# Substitutions in a minibinder against a bacterial LAGLIDADG homing endonuclease domain-containing protein

Target sequence: MSKNASGAGNQQGRPDESLGYYIAGFVDGEGSFHVAIQRNPSTKLGWQVIPELHISQHERNKHVLELIRNTLGCGYLKPNDRHKPNDNTWVFVVRSRKDLMEKVIPFFERYPLRTTKRHDFEKFATIVRKLHKKEHLTPAGLKAILQIAGSMNNNGAYRRIDIETILSHLEPSETVRRTP

Starting minibinder: DEDAKYKYNEDAIELIEDILSFVFKKNGGYMEKMDKLLIKHQKKLVKIVEKNKNKKLSRLDYLKFAYKIVKKYAKKKGLSDSFLKSSFFSIANE

Here is the predicted structure of the unmutated complex.
């Protein structure tokens, strides 16, 4: 066991492997793979799809969010709600598409989630990959992305309204659409 | 390709977001500040692109617009010129 470490220059050591599985378990409990859908008239089809990883903790445990950030090598911390001064919850966020593609997705492919949240991760990763390939620039591609997002447990409430809105519009916004 | 401008715009928005995210990683930033800054910078990008709508804008032109917009804020927040230039070239060479 200990003797095969000589060929493991590219492998994370046992402390690194332990930390990887710890973080995966932590995300099973405290993490969320969000796909936000926002109206944005500057986009071709008028809608912007924003996948984000969120991990929440009370500020007394903020150091765990910092550990996760340092281990992934990406993301930032923010307070949960600026309108609630007694809300001592902090959120670790990764929203950079480059960081999601290069850091988050490979991490959870190597250290898989064990709860049903694994299915949300797989759908999230599929959406991120489709966005990376610019598939959202066609109506069919955007529809496929929105259908995947609507099937996620964390985004169920968005699916019907957003799909109907997009299908009813073929242009970015009413003001911009009247120009062509 | 008429759809090329939307791909270029997405790359430009990605550059802005990457640089702003790095600023907020450094400072432990506030999510509402990140969203507000992103919206503000995206609006500036729209204005510059509209000002140049009579030109055939390349991908590099979009990236240069985005870089100019976000660079001023990022330098105020302590990111070096060399880091920002490296981030620009990383995205430009994709």
């Amino acid at each position: 066991m200990s003797k095969n470490a000589s060929g493991a220059g590219n492998q994370q050591g046992r402390p690194d492997e332990s930390l990887g599985y710890y973080i995966a378990g932590f995300v099973d409990g405290e993490g969320s793979f969000h796909v936000a859908i926002q109206r944005n008239p500057s986009t071709k089809l008028g809608w912007q799809v924003i996948p984000e990883l969120h991990i929440s903790q009370h500020e007394r445990n903020k150091h765990v969010l910092e550990l996760i950030r340092n281990t992934l090598g990406c993301g930032y911390l923010k307070p949960n709600d600026r309108h609630k001064p007694n809300d001592n919850t902090w959120v670790f966020v990764v929203r950079s598409r480059k960081d999601l593609m290069e850091k988050v997705i490979p991490f959870f492919e190597r250290y898989p989630l064990r709860t049903t949240k694994r299915h949300d991760f797989e759908k999230f990763a599929t959406i991120v990959r489709k966005l990376h390939k610019k598939e959202h620039l066609t109506p069919a591609g955007l529809k496929a992305i929105l259908q995947i997002a609507g099937s996620m447990n964390n985004n169920g409430a968005y699916r019907r309204i957003d799909i109907e809105t997009i299908l009813s519009h073929l242009e970015p916004s009413e003001t911009v659409r009247r120009t062509p | 390709d008429e759809d090329a401008k939307y791909k270029y715009n997405e790359d430009a928005i990605e550059l802005i977001e990457d640089i702003l995210s790095f600023v907020f990683k450094k400072n432990g930033g506030y999510m509402e500040k990140m969203d507000k800054l992103l919206i503000k910078h995206q609006k500036k990008l729209v204005k510059i692109v509209e000002k140049n709508k009579n030109k055939k804008l390349s991908r590099l032109d979009y990236l240069k617009f985005a870089y100019k917009i976000v660079k001023k804020y990022a330098k105020k927040k302590g990111l070096s010129d060399s880091f920002l230039k490296s981030s620009f070239f990383s995205i430009a060479n994709e």

All structures and changes in binding described here were computed, not measured.

## N9E/S21F/F24V

N9E/S21F/F24V was expected to hurt binding severely relative to the reference (the best design so far, initially the starting sequence). In binder helix 1, F24 had rested against target Y76, N9 had grazed target S42, and S21 had lacked a steady partner. The mutant could not be placed reliably. Losing an aromatic contact may have contributed, but the substitutions were not separated.

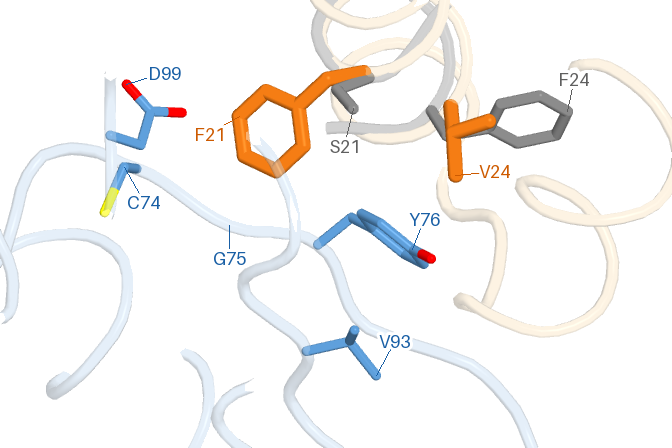
S21F/F24V overlaid on the reference pose near target Y76 and V93, with old side chains gray, new ones orange and target residues blue. Each close-up shows one of several predicted models, with close polar atoms joined by dashes; the description keeps to bonds found in a majority of the models.

## G28I/D35G/K36I

A large loss was expected from G28I/D35G/K36I. Binder loop residue G28 had brushed target L77, while in helix 2, D35 had formed a salt bridge with target R95 and K36 had sat near the like-charged target R82. No dependable complex emerged. Any relief of repulsion may have been outweighed by the missing bridge or the bulkier loop.

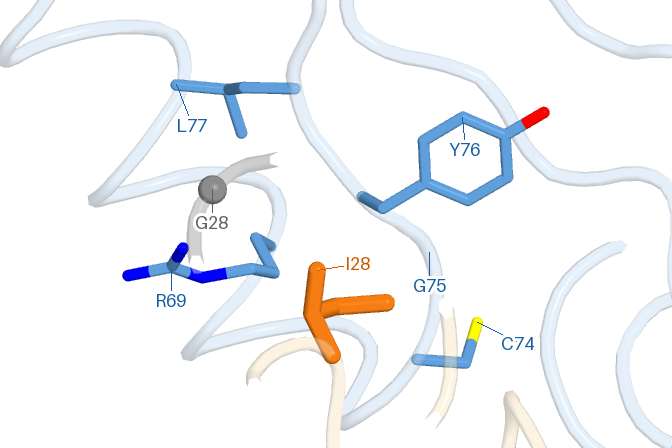
G28I overlaid on the reference pose near target R69, Y76 and L77.

## D3N/F24A/D35H

D3N/F24A/D35H was expected to hurt greatly. It removed the binder carboxylates paired with target K44 and R95, along with the ring that lay against target Y76. The binding mode became uncertain, and no single loss could be blamed.

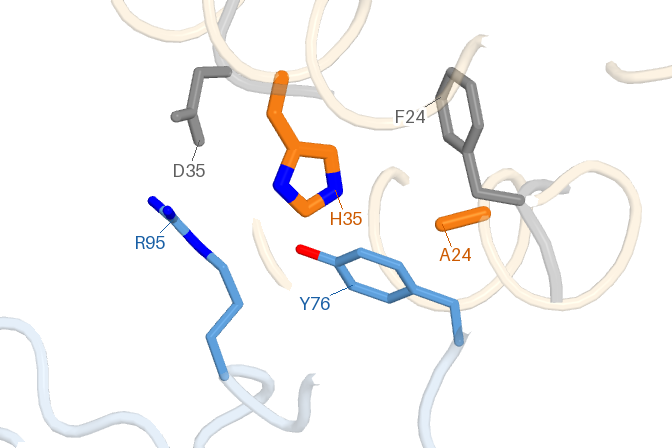
F24A and D35H with target Y76 and R95.

## G28L

On its own, G28L was expected to hurt. The binder glycine had made only glancing contact with target L77, yet leucine left the complex without a reliable arrangement. The loop may have needed glycine's small size or backbone freedom, which would also fit the mutant containing G28I.

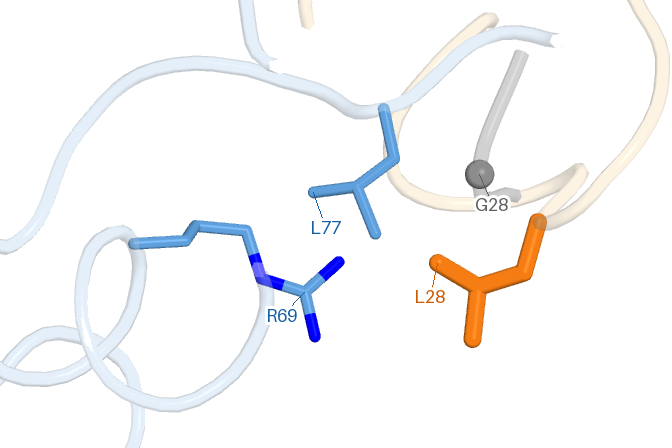
G28L with target R69 and L77.

## D11T/K25R/E32Q

The expected effect of D11T/K25R/E32Q was strongly harmful. Binder D11 had paired with target K134, K25 had lain along target C74, G75 and Y76, and E32 had touched target R82. The mutant's position was unresolved. Neutralizing acids beside basic target residues was one plausible cause.

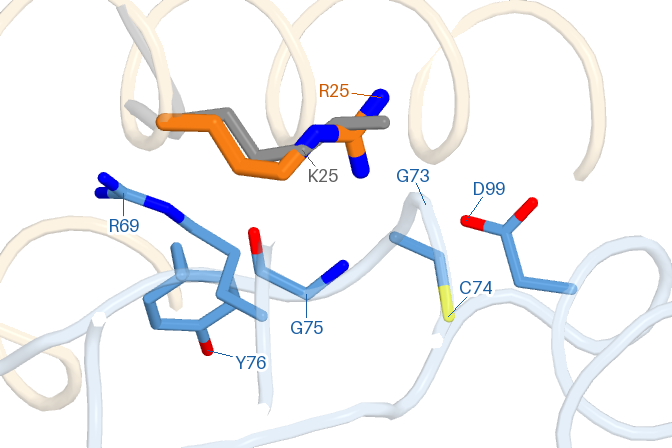
K25R overlaid on the reference pose near target C74, G75 and Y76.

## N9E/S21T/K25A

N9E/S21T/K25A was expected to hurt binding considerably. Of these helix 1 residues, only binder K25 had made substantial contact, along target C74 to Y76. No trustworthy pose was obtained, so the contacts could not identify the cause.

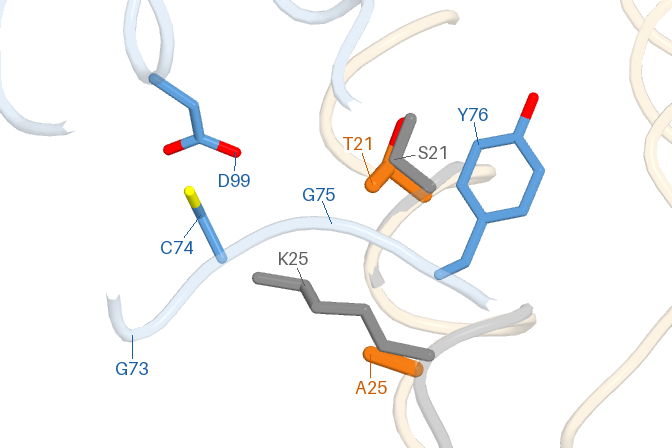
S21T and K25A overlaid on the reference pose near target C74, G75, Y76 and D99.

## E10K/G29S/D35K

For E10K/G29S/D35K, the expected harm was large. Binder E10 had bridged to target R97 and hydrogen-bonded to target H136, and the backbone of loop residue G29 had bonded to that of target L77. The mutant had no well-defined placement. Lysines at binder positions 10 and 35 may have been repelled by target R97 and R95.

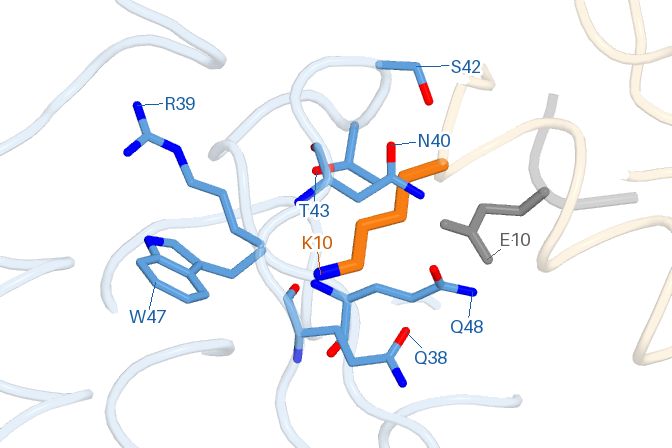
E10K overlaid on the reference pose, with target Q38, R39, N40, S42, T43, W47 and Q48.

## D35R/V46A/E94I

D35R/V46A/E94I was expected to hurt markedly, and its pose was uncertain. Binder V46 and E94 had only skimmed target S42 and K98, respectively. Reversing the charge that paired with target R95 was therefore the likeliest cause, although D35R was not tested alone.

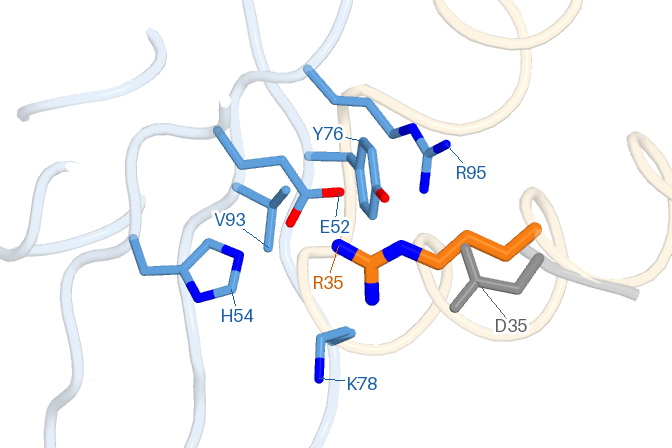
D35R overlaid on the reference pose near target E52, K78 and R95.

## E17K/Q42R/V46A

A steep decline was expected with E17K/Q42R/V46A. Binder E17 had formed a salt bridge from helix 1 to target R95, while helix 2 residues Q42 and V46 had lightly touched the target around N40 and S42. No reliable complex was found, perhaps because the added positive charge suited this basic surface poorly.

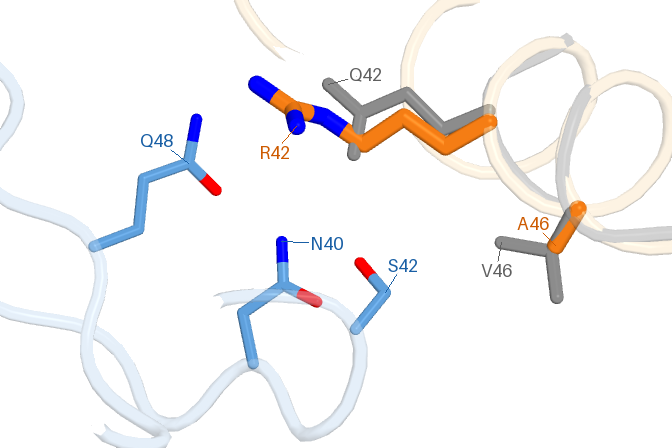
Q42R and V46A overlaid on the reference pose near target N40, S42 and Q48.

## K25A

K25A alone was expected to help greatly, and this mutant became the reference. Where the binder lysine had stretched along target C74 to Y76, alanine only grazed target R69, G75 and Y76. The pose shifted: binder K7 moved from target L137 to K134, and binder E14 reached target R97, although binder D18 approached the like-charged target D99.

Removing a long, positive side chain may have let helix 1 settle more favorably. The result also suggested that N9E, S21T or their combination with K25A had caused the earlier loss.

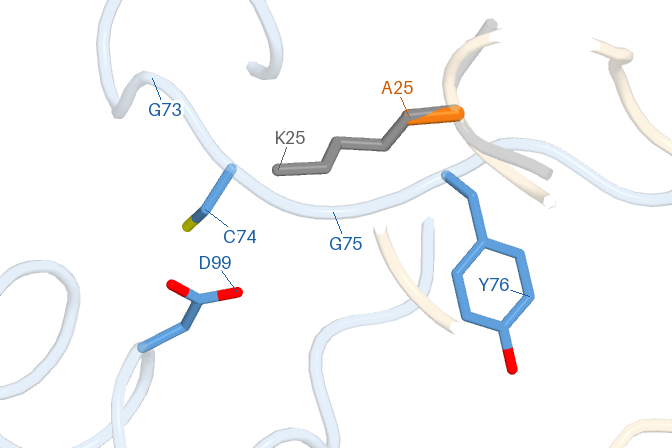
K25A with target C74, G75, Y76 and D99.

## E10D/Q42H/I91H

Added to K25A, E10D/Q42H/I91H was expected to help, and it was carried forward as the reference. Binder D10 kept the glutamate's hydrogen bond to target H136, left target L137, and gained salt bridges to target R97 and K134. Binder H42 preserved the glutamine's hydrogen bond to target N40 and also lay against target S42 and T43. In helix 4, H91 gave up the isoleucine's contact with target K98.

Elsewhere, binder N9 gained a hydrogen bond to the backbone of target S42, while binder D3 lost its bridge to target K44. The shorter acid and the histidine ring at position 42 may have fitted their sites better, but no substitution was isolated.

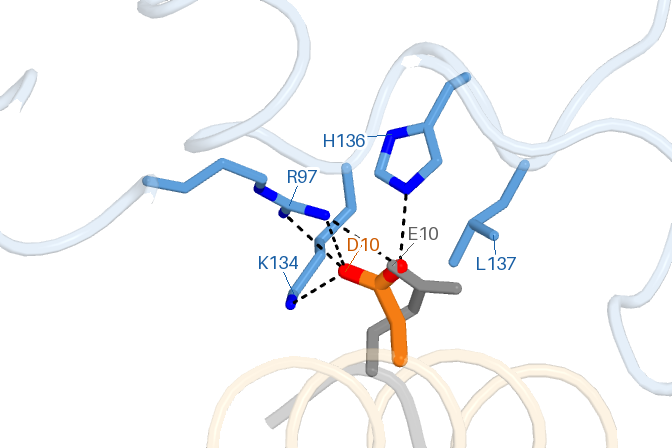
E10D with target R97, K134, H136 and L137.

## E14Y

E14Y was expected to hurt severely. In binder helix 1, glutamate had formed a salt bridge with target R97, whereas tyrosine lay against target R97 and K98 and hydrogen-bonded to the latter's backbone. Binder D10 lost its bridge to target K134, and binder E17 lost its packing against target R95. The bulky ring may have disturbed these neighbors.

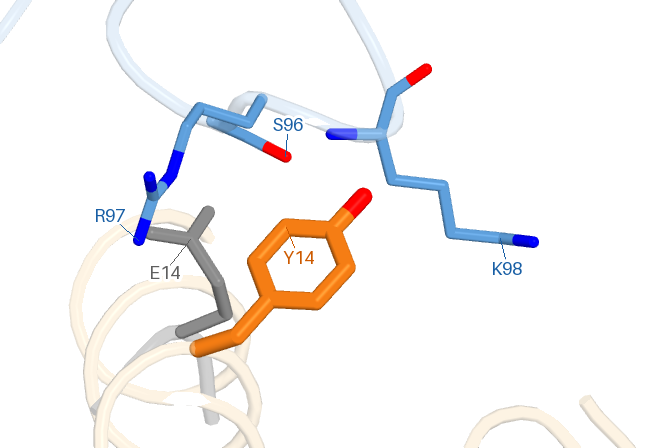
E14Y with target S96, R97 and K98.

## M34L

No appreciable change was expected from M34L, and the reference was retained. In binder helix 2, methionine and leucine both rested against target R95, suggesting that either hydrophobic side chain could cover the arginine's aliphatic portion.

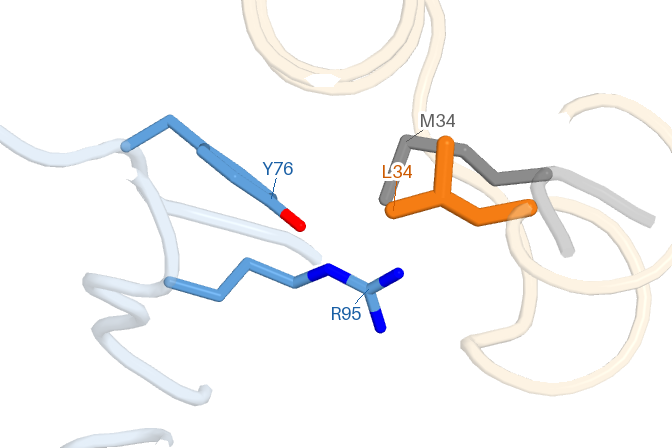
M34L with target Y76 and R95.

## M31D/D35N/K43A

M31D/D35N/K43A was expected to do substantial harm. Binder M31 had nestled against target K78, V93 and R95; aspartate instead paired with K78 but sat near the like-charged target E52. Binder N35 replaced the salt bridge to target R95 with hydrogen bonds to target Q38 and R95, while binder position 43 remained peripheral. Several helix 1 contacts also disappeared. The new polar interactions apparently did not compensate for the lost hydrophobic packing and charge pair, whose contributions were not separated.

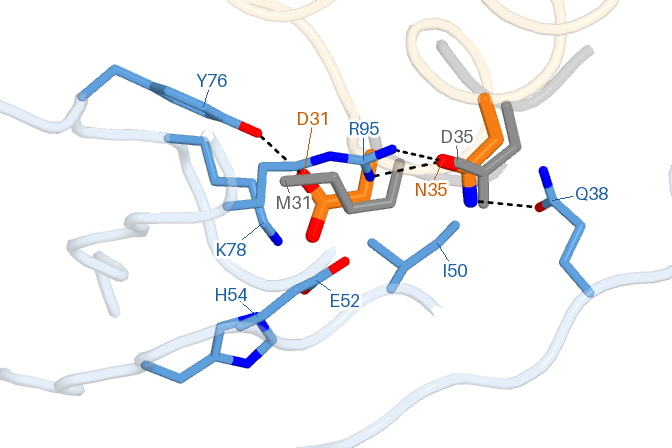
M31D and D35N with target Q38, E52, K78 and R95.

## E17D/I39L/K53P

E17D/I39L/K53P was expected to hurt badly and gave no dependable pose. Binder E17 had paired with target R95, I39 had touched target N40, and loop residue K53 had lacked a stable partner. A shorter acid, altered branching or a proline-constrained loop could each have been responsible.

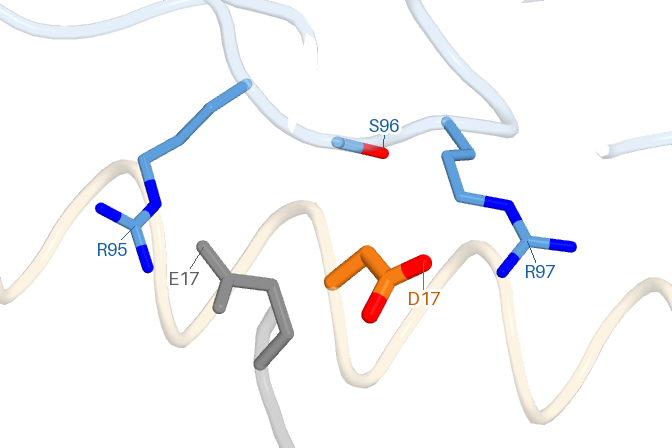
E17D overlaid on the reference pose near target R95, S96 and R97.

## E14Q

E14Q was expected to leave binding about the same and was not adopted. The binder glutamine stayed against target R97, with a hydrogen bond replacing the salt bridge, and binder Y30 gained contact with target H83. Charge thus seemed dispensable here, pointing to size or shape as the problem with tyrosine.

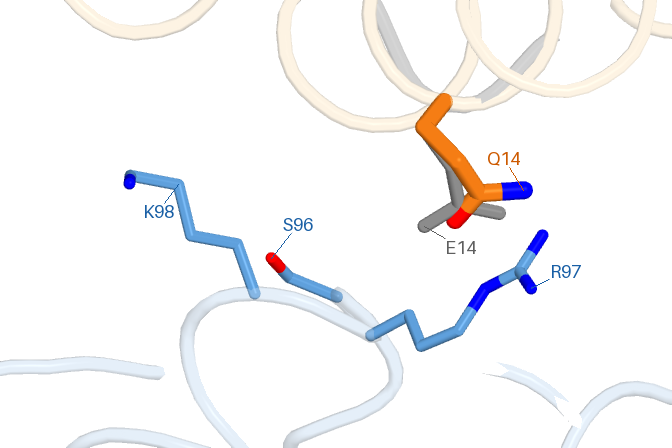
E14Q with target S96, R97 and K98.

## E17P

The expected cost of E17P was large, and the mutant could not be positioned with confidence. Proline removed the side chain that had lain against target R95 and paired with its charge. It probably also distorted binder helix 1, so the loss could not be attributed to the salt bridge alone.

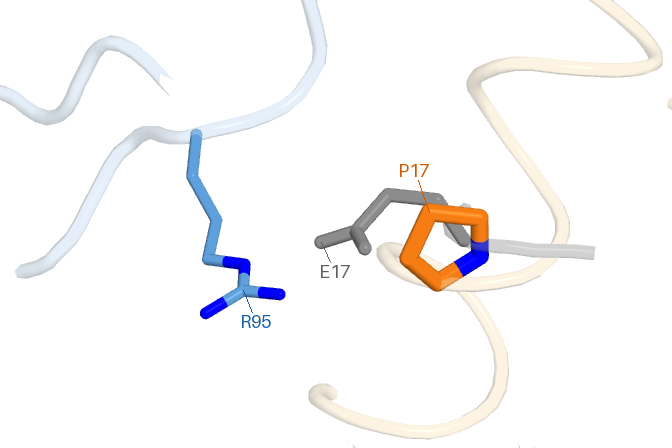
E17P overlaid on the reference pose near target R95.

## S90Q

S90Q was expected to make little difference, and the reference stood. Both serine and glutamine in binder helix 4 only brushed target K98, consistent with a peripheral position.

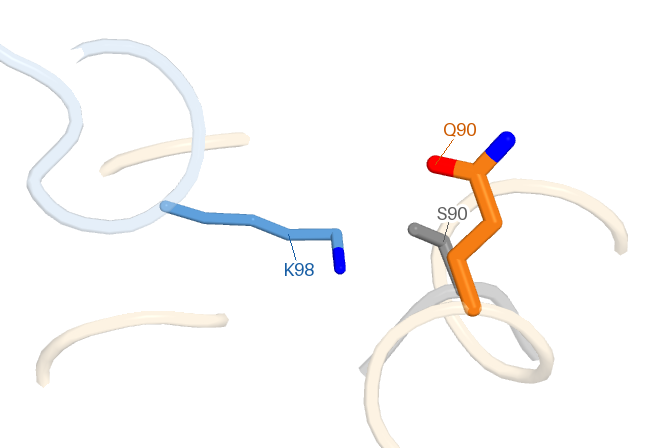
S90Q with target K98.

## Final design and target preferences

The best design carried E10D/K25A/Q42H/I91H. It had a confidently modelled interface and was expected to bind far better than the starting design.

Final sequence: DEDAKYKYNDDAIELIEDILSFVFAKNGGYMEKMDKLLIKHHKKLVKIVEKNKNKKLSRLDYLKFAYKIVKKYAKKKGLSDSFLKSSFFSHANE

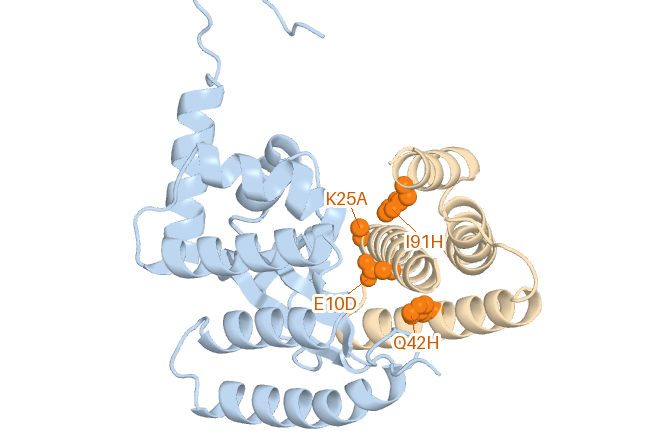
The final complex, with the target pale blue, the binder pale orange and the substituted side chains as orange spheres.

The predictions favored an acidic binder face against this basic target surface. In helix 1, D10 paired with target R97 and K134, D11 with target K134, and E17 with target R95. In helix 2, E32 paired with target R82 and D35 with target R95. Binder position 14 accepted glutamate or glutamine beside target R97.

The clearest single gain came from a small side chain, alanine, at binder position 25 beside target Y76. The favored design also had hydrophobic M31 against target K78, V93 and R95, and H42 hydrogen-bonded to target N40. Methionine and leucine served similarly at binder position 34.

Individually, the predictions disfavored tyrosine at binder position 14, proline at 17 and, in the starting design, leucine at 28. Combined substitutions suggested, less directly, avoiding positive charge at binder positions 10, 17 and 35, and keeping the acid at 35 and the hydrophobic side chain at 31.